# Interface edits in a minibinder against an ASCH domain protein

The site on this ASCH domain-containing protein from Methanocella paludicola poses a mixed chemical problem. Acidic side chains lie among hydrophobic patches, arginines and exposed backbone, so a binder has to cover nonpolar surface while accommodating the polar groups beside it. All structures and binding effects described here are computed rather than measured, and they may be mistaken.

Target sequence: MLRAIGMVDESVEKMWKDYLKSAGVSSATYTAWQFGRTPEVADELAALVIEGRKRATTGLAFEYELEGEPLPKKGDLSIVLGGDGRARCIIRTTSVRIMPFGDVPEEFAWKEGEDDRSLRSWREVHERVFTLDCESIGRKFGPDMQVVCEEFEVVFQ

Starting binder sequence: MKLRLPSQGVQFIRWFKLGKDNYIAEVSFKDKKGEPKTIEVEVNKFESHYSIKKKIREKIEEYNK

The predicted pose of the binder on its target:
């Protein structure tokens, strides 16, 4: 299948430079990533972030160790990508809590802002997603597994 | 859930649909000299987040030897 050869999307670098100028900051780092695992979900969730509805995200704690990636921490800056690979906004992490999946409170599910924002829907979706990840490495997902509950705010658009 | 990518300078992902269940993910990153480079991986929409990230990581590592 043919692809665009040598094309570089500069929206990330442009947004980052614009943010640094607007914030008066000369020394900061970021990561860039999308929500979900398809372009359609990336677009949907980025839109929820921009409208202020989605203010949190959840990850599986052991995956950070397996992937050799640091846990998120307060103050981290991220550029959220859409399904077209373009920068949509910059978020700053405001809170990180690690707890068993079964302990995640209704208030966090509301802040994550997806679907009907209920704890029931949140559990159903995340159990399904985390089960897939666990199965890919020969593990069984359960309610006592640690999840990383990250809250954030939009700081640039 | 975030699709967290391997660390080390990933800048964006572009998606190209191959069919109903498959995509090409074109991942742009900066190499160790700070130069923009791209790699591609084929992704099935039913793959776990972990599996997708692993494919991307391995492809970048192959590029860097």
């Amino acid at each position: 299948m043919l692809r665009a050869i040598g094309m570089v999307d500069e929206s990330v670098e442009k947004m980052w430079k614009d943010y640094l100028k607007s914030a008066g900051v000369s020394s900061a780092t970021y990561t860039a990533w999308q929500f979900g695992r398809t372009p359609e979900v990336a677009d949907e969730l980025a839109a929820l972030v921009i409208e202020g509805r989605k203010r949190a995200t959840t990850g599986l704690a052991f995956e950070y160790e397996l992937e050799g990636e640091p846990l998120p921490k307060k103050g981290d800056l991220s550029i959220v990508l859409g399904g077209d690979g373009r920068a949509r906004c910059i978020i700053r992490t405001t809170s990180v809590r690690i707890m068993p999946f079964g302990d995640v409170p209704e208030e966090f599910a509301w802040k994550e802002g997806e679907d009907d924002r209920s704890l029931r829907s949140w559990r159903e979706v995340h159990e399904r997603v985390f089960t897939l990840d666990c199965e890919s490495i020969g593990r069984k997902f359960g309610p006592d597994m640690q999840v990383v509950c990250e809250e954030f705010e939009v700081v640039f658009q | 859930m975030k699709l967290r990518l391997p660390s080390q300078g990933v800048q964006f992902i572009r998606w190209f649909k191959l069919g109903k269940d498959n995509y090409i993910a074109e991942v742009s990153f900066k190499d160790k000299k700070g130069e923009p480079k791209t790699i591609e991986v084929e992704v099935n929409k039913f793959e776990s987040h972990y599996s997708i990230k692993k494919k991307i990581r391995e492809k970048i590592e192959e590029y860097n030897k």

The 65-residue binder meets the target through its N-terminal loop, its sheet, and its helix with the loop leading into it. Each trial makes one edit to the template, the best design so far, and is compared with it.

## Trial 1: Phe12 to Asp

Phe12 to Asp seems to diminish predicted affinity. In the binder's first strand, the phenylalanine rests against the target's Val8 and Asp9. Aspartate gives up that packing and brings its negative charge close to Asp9, a likely source of repulsion. The template keeps Phe12.

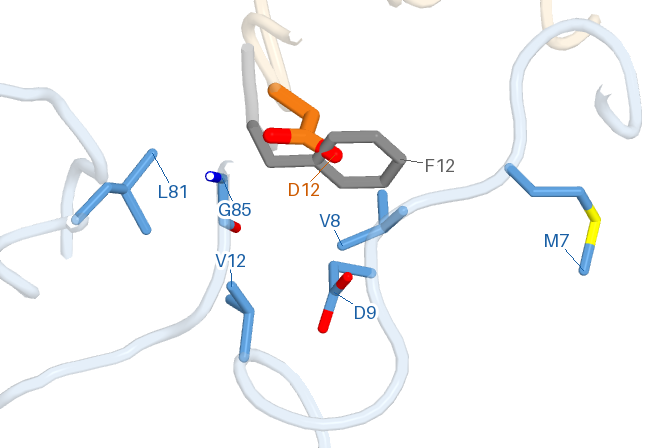
Phe12 to Asp near the target's Val8 and Asp9, with the old side chain gray, the new one orange and target residues blue. Only one of the repeated predictions is pictured each time, with dashes for its possible hydrogen bonds; the text goes by what most predictions agree on, which may be fewer bonds.

## Trial 2: Pro36 to Thr

With Pro36 to Thr, the binder's modelled hold on the target is essentially unchanged. Both residues touch the target's Val8 from the third strand, suggesting that this contact does not need the proline ring. The edit is not carried forward.

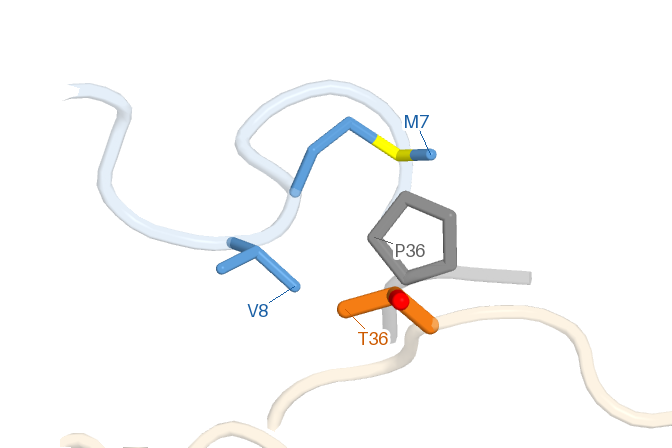
Pro36 to Thr beside the target's Met7 and Val8.

## Trial 3: Trp15 to His

For Trp15 to His, computed affinity worsens. This first-strand tryptophan hydrogen-bonds to the target's Gln34 and lies against Gln34, Arg37 and Pro39. Histidine keeps a hydrogen bond to Gln34 but packs only against Pro39, so the smaller ring probably covers too little of the target loop. Trp15 stays.

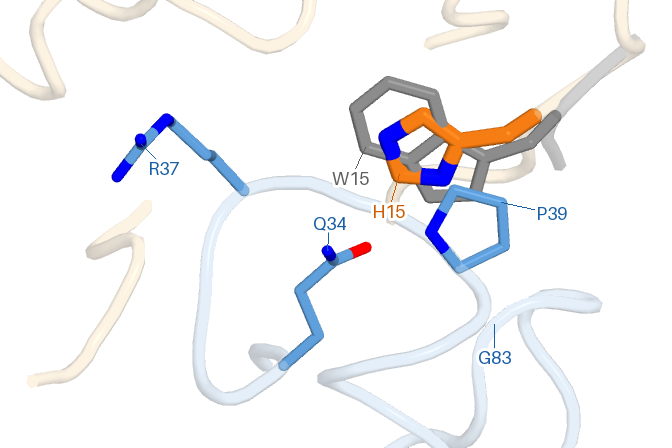
Trp15 to His with the target's Gln34, Arg37 and Pro39.

## Trial 4: Ser48 to Asp

Ser48 to Asp amounts to a large downgrade in predicted binding. Just before the binder's helix, the serine sits against the target's Leu132 and Asp133 and hydrogen-bonds to Ser136. Aspartate retains these contacts but places a second carboxylate beside Asp133, which plausibly explains the penalty. Farther away, the binder's Ser7 loses its hydrogen bonds to the target's Glu69. The template keeps Ser48.

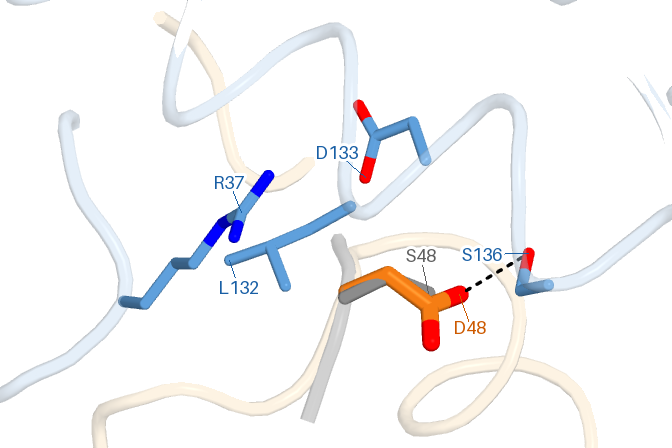
Ser48 to Asp among the target's Leu132, Asp133 and Ser136.

## Trial 5: Arg14 to Ala

Introduced into the template, Arg14 to Ala loosens modelled binding. The first-strand arginine only grazes the target's Ala4 and Asp84, while alanine makes contact with the target's Arg3. These local contacts do not explain the result, although the binder's N-terminal loop also rearranges, with Leu3 losing its packing against the target's Gln34. Arg14 is retained.

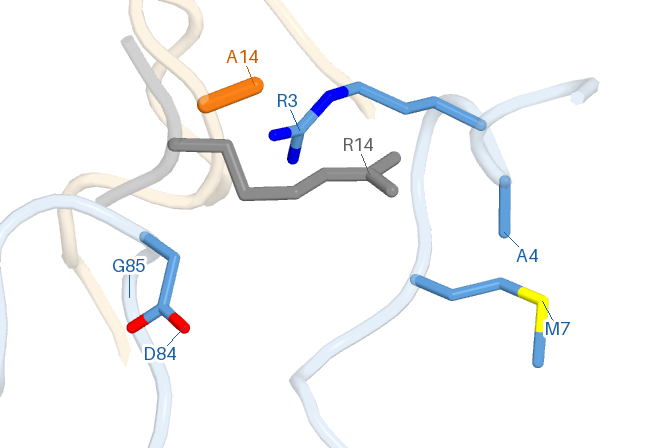
Arg14 to Ala near the target's Arg3, Ala4 and Asp84.

## Trial 6: Glu26 to Ile

Glu26 to Ile seems to leave predicted affinity intact. The second-strand glutamate hardly reaches the target's Arg3 and Ala4, and isoleucine finds no stable partner. A salt bridge from the binder's Glu40 to the target's Arg3 also disappears at no apparent cost. The template is unchanged.

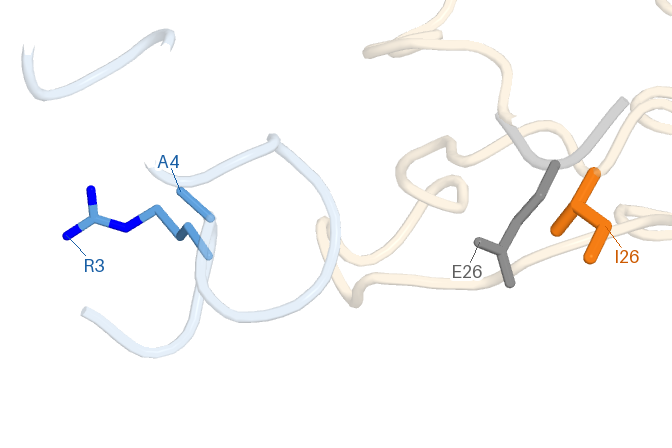
Glu26 to Ile near the target's Arg3 and Ala4.

## Trial 7: His49 to Tyr

With His49 to Tyr, the binder's predicted hold tightens. At the start of the helix, histidine lies against the target's Arg37 and forms a hydrogen bond from its backbone to Asp133. Tyrosine preserves both and also reaches the target's Gly36 and Val129. The larger ring spans a target loop and helix, and this extra coverage probably outweighs a few contacts lost elsewhere. Tyr49 enters the template.

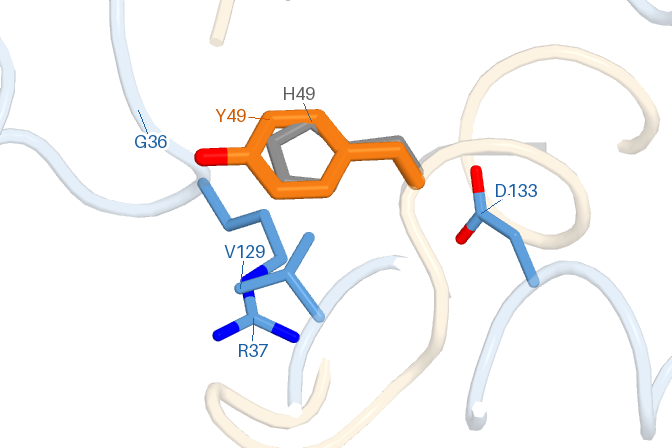
His49 to Tyr among the target's Gly36, Arg37, Val129 and Asp133.

## Trial 8: Glu26 to Arg

For Glu26 to Arg, computed affinity is maintained. Neither side chain has a lasting target contact in this template, which may be why reversing the charge matters so little. Glu26 remains.

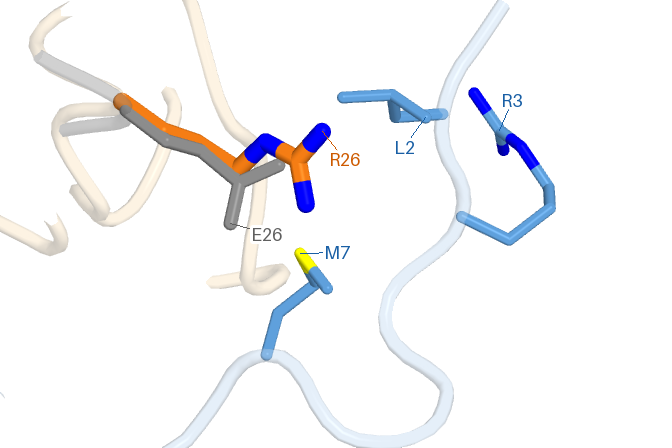
Glu26 to Arg with the target's Leu2, Arg3 and Met7.

## Trial 9: Gln11 to Lys

Gln11 to Lys counts as a neutral edit for predicted binding. The first-strand glutamine skims the target's Val8, Val12, Ala32 and Leu81, whereas lysine hydrogen-bonds to Tyr30. Such a bond may gain little because it replaces bonds to water. The edit is not adopted.

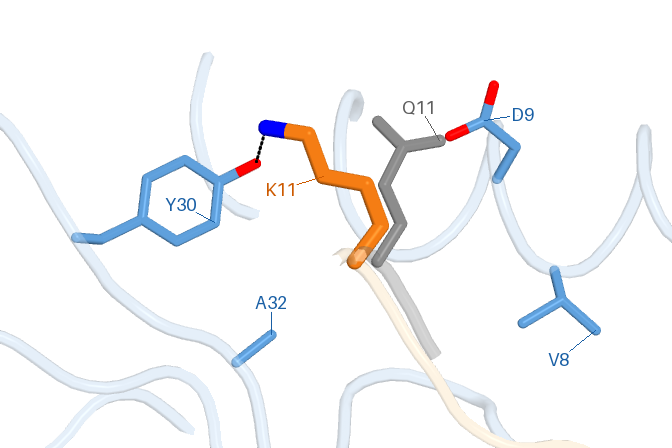
Gln11 to Lys near the target's Val8, Tyr30 and Ala32.

## Trial 10: Ser28 to Ile

Placed in the template, Ser28 to Ile preserves modelled binding. On the second strand, serine brushes the target's Val8, and isoleucine comes only into slight contact with Met7. The added hydrophobic bulk apparently finds little to bury. Ser28 stays.

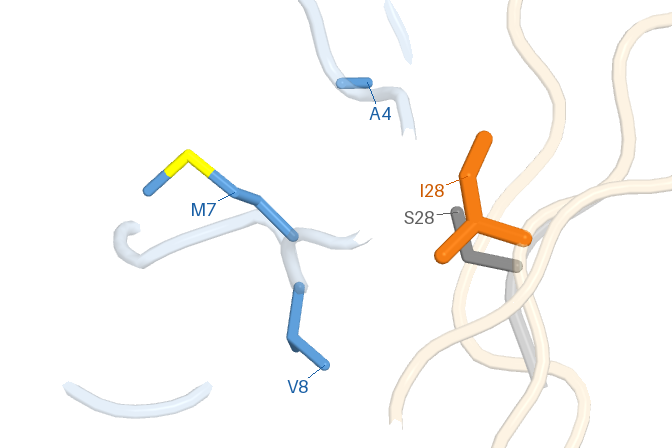
Ser28 to Ile near the target's Met7 and Val8.

## Trial 11: Tyr50 to Asp

Tyr50 to Asp appears to lower predicted affinity. This helix tyrosine lies across the target's Glu63, Leu66, Glu67 and Ile137. Aspartate keeps the backbone hydrogen bond to the target's Asp133 and bonds to Ser136, which the binder's Ser48 releases. However, it loses the ring's packing and puts negative charge near both glutamates. Either effect could account for the decline, and Tyr50 is kept.

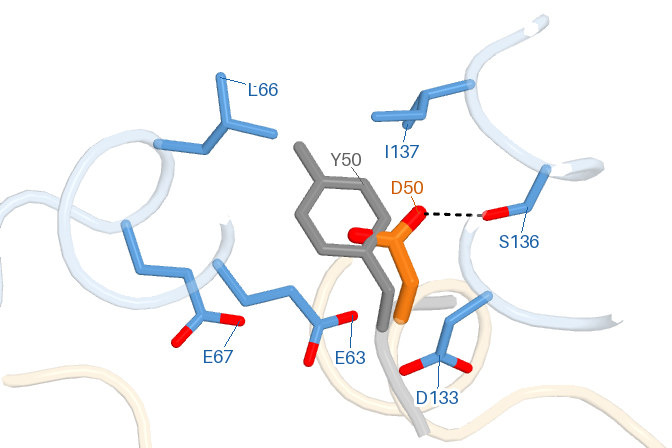
Tyr50 to Asp among the target's Glu63, Leu66, Glu67 and Ile137.

## Trial 12: Tyr49 to Gln

With Tyr49 to Gln, the binder's computed hold loosens. The backbone hydrogen bond to the target's Asp133 survives, but the packing against Gly36, Arg37 and Val129 is gone. Together with the histidine comparison, this suggests that the position benefits from a broad aromatic surface. The template keeps Tyr49.

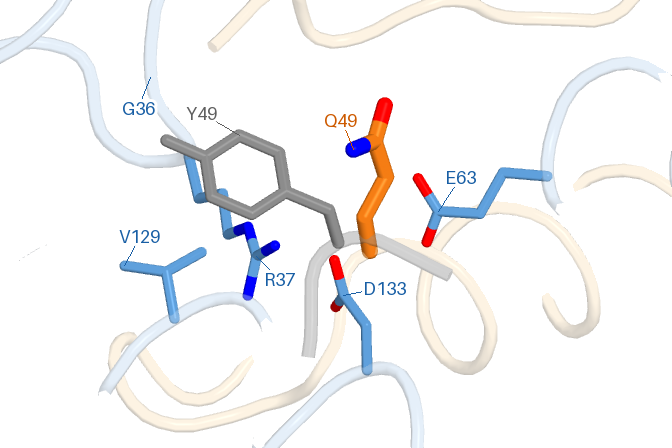
Tyr49 to Gln with the target's Gly36, Arg37, Val129 and Asp133.

## Trial 13: Glu26 to Tyr

For Glu26 to Tyr, predicted affinity is about the same. Tyrosine reaches the target's Ile5, where glutamate has no consistent partner, yet the contact brings no clear benefit. Acidic, aliphatic, basic and aromatic residues all fare alike here, implying a peripheral position. Glu26 is left in place.

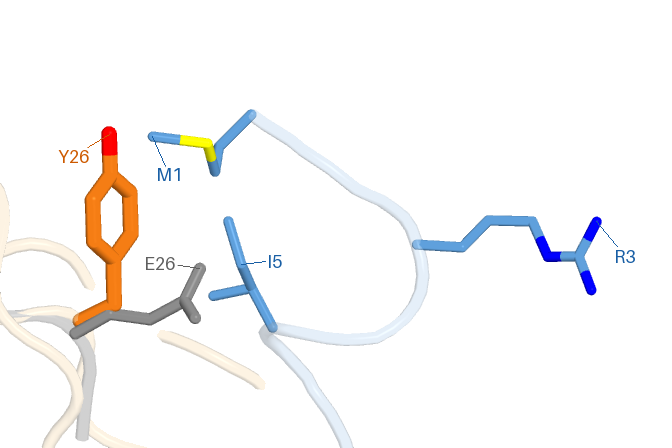
Glu26 to Tyr near the target's Arg3 and Ile5.

## Trial 14: Phe12 to Tyr

Phe12 to Tyr is a neutral edit for modelled binding. Both rings contact the target's Val8, Asp9 and Gly85. Unlike aspartate, tyrosine preserves the aromatic surface and adds no charge, which probably explains why it is tolerated. Phe12 remains.

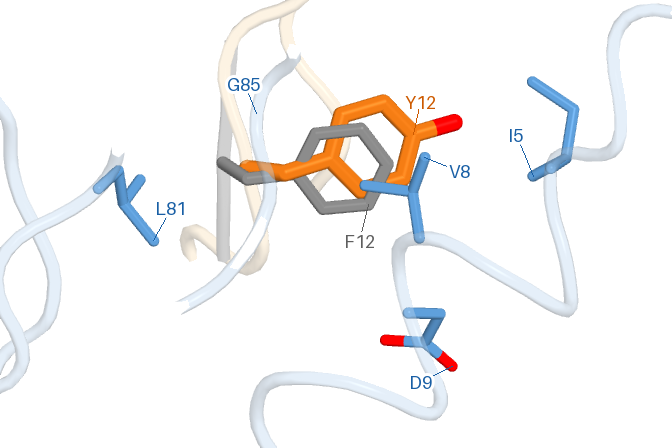
Phe12 to Tyr beside the target's Val8, Asp9 and Gly85.

## Trial 15: Pro6 to Ser

Built into the template, Pro6 to Ser tightens predicted binding. In the N-terminal loop, proline makes only glancing contact with the target's Glu69. Serine sits against the target's Thr31 and forms a backbone hydrogen bond to Glu69, plausibly through the amide hydrogen that proline lacks.

Neighbouring binder residues adjust as well. Arg4 gains contact with the target's Trp33 and moves its salt bridge from Glu67 to Glu69, while Leu5 settles against Glu67. The better-seated loop seems to outweigh the loss of Phe12's contacts with the target's Val8 and Asp9. Ser6 joins the template.

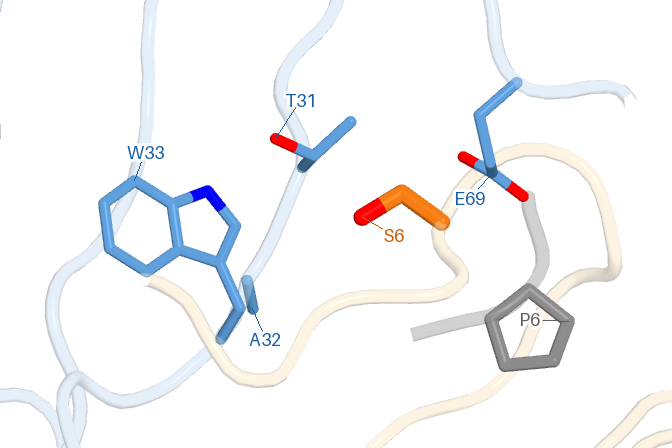
Pro6 to Ser with the target's Thr31, Trp33 and Glu69.

## Trial 16: Trp15 to His

Trp15 to His, now alongside Tyr49 and Ser6, again seems to reduce predicted affinity. Histidine stays against the target's Pro39 and gains hydrogen bonds to the backbone of Gly83, but loses tryptophan's contacts with Gln34, Arg37 and Thr38. In both templates, hydrogen bonding appears unable to compensate for the smaller ring. Trp15 is retained.

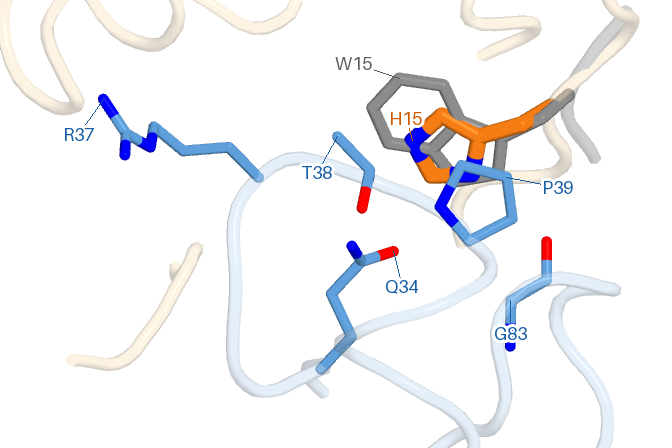
Trp15 to His among the target's Gln34, Arg37, Thr38, Pro39 and Gly83.

## Trial 17: Gln11 to Leu

With Gln11 to Leu, the binder's modelled hold is about the same. Glutamine rests against the target's Val8 and Ala32 in this template, while leucine only grazes Ala32 and Leu81. As with lysine, the position shows no clear preference, and Gln11 stays.

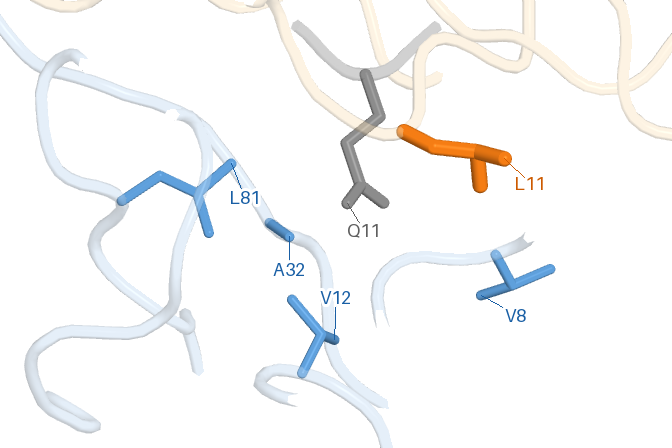
Gln11 to Leu near the target's Val8, Ala32 and Leu81.

## The resulting design

The best design carries His49 to Tyr and Pro6 to Ser. Its predicted binding is far better than that of the starting design, and its interface is modelled with confidence.

Final binder sequence: MKLRLSSQGVQFIRWFKLGKDNYIAEVSFKDKKGEPKTIEVEVNKFESYYSIKKKIREKIEEYNK

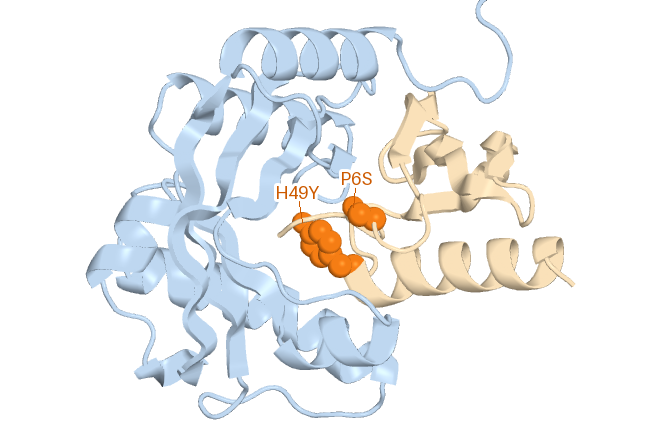
The final complex, with the target pale blue, the binder pale orange and the side chains that differ from the start shown as orange spheres.

## What this target wants from a binder

The predictions favor large aromatic side chains at three binder positions: tryptophan at 15 over the target loop from Gln34 to Pro39, tyrosine at 49 between Arg37 and Val129, and tyrosine at 50 against Leu66 and Ile137. Binder position 12 accepts either phenylalanine or tyrosine. They also favor serine over proline at binder position 6, where the backbone can bond to the target's Glu69, and serine over aspartate at 48.

The modelled interface further includes backbone pairing of the binder's Met1 and Leu3 with the target's Gly36 and Gln34. The binder's Lys2, Arg4, Lys17, Lys53 and Arg57 form salt bridges with target glutamates, although no trial edits these residues.

The predictions disfavor negative charge beside the target's Asp9, Glu63, Glu67 and especially Asp133, as well as smaller polar replacements for the contacting rings. They also prefer arginine to alanine at binder position 14, for reasons that remain unclear. Binder positions 11, 26, 28 and 36 tolerate the substitutions tried, with no clear gain in predicted affinity.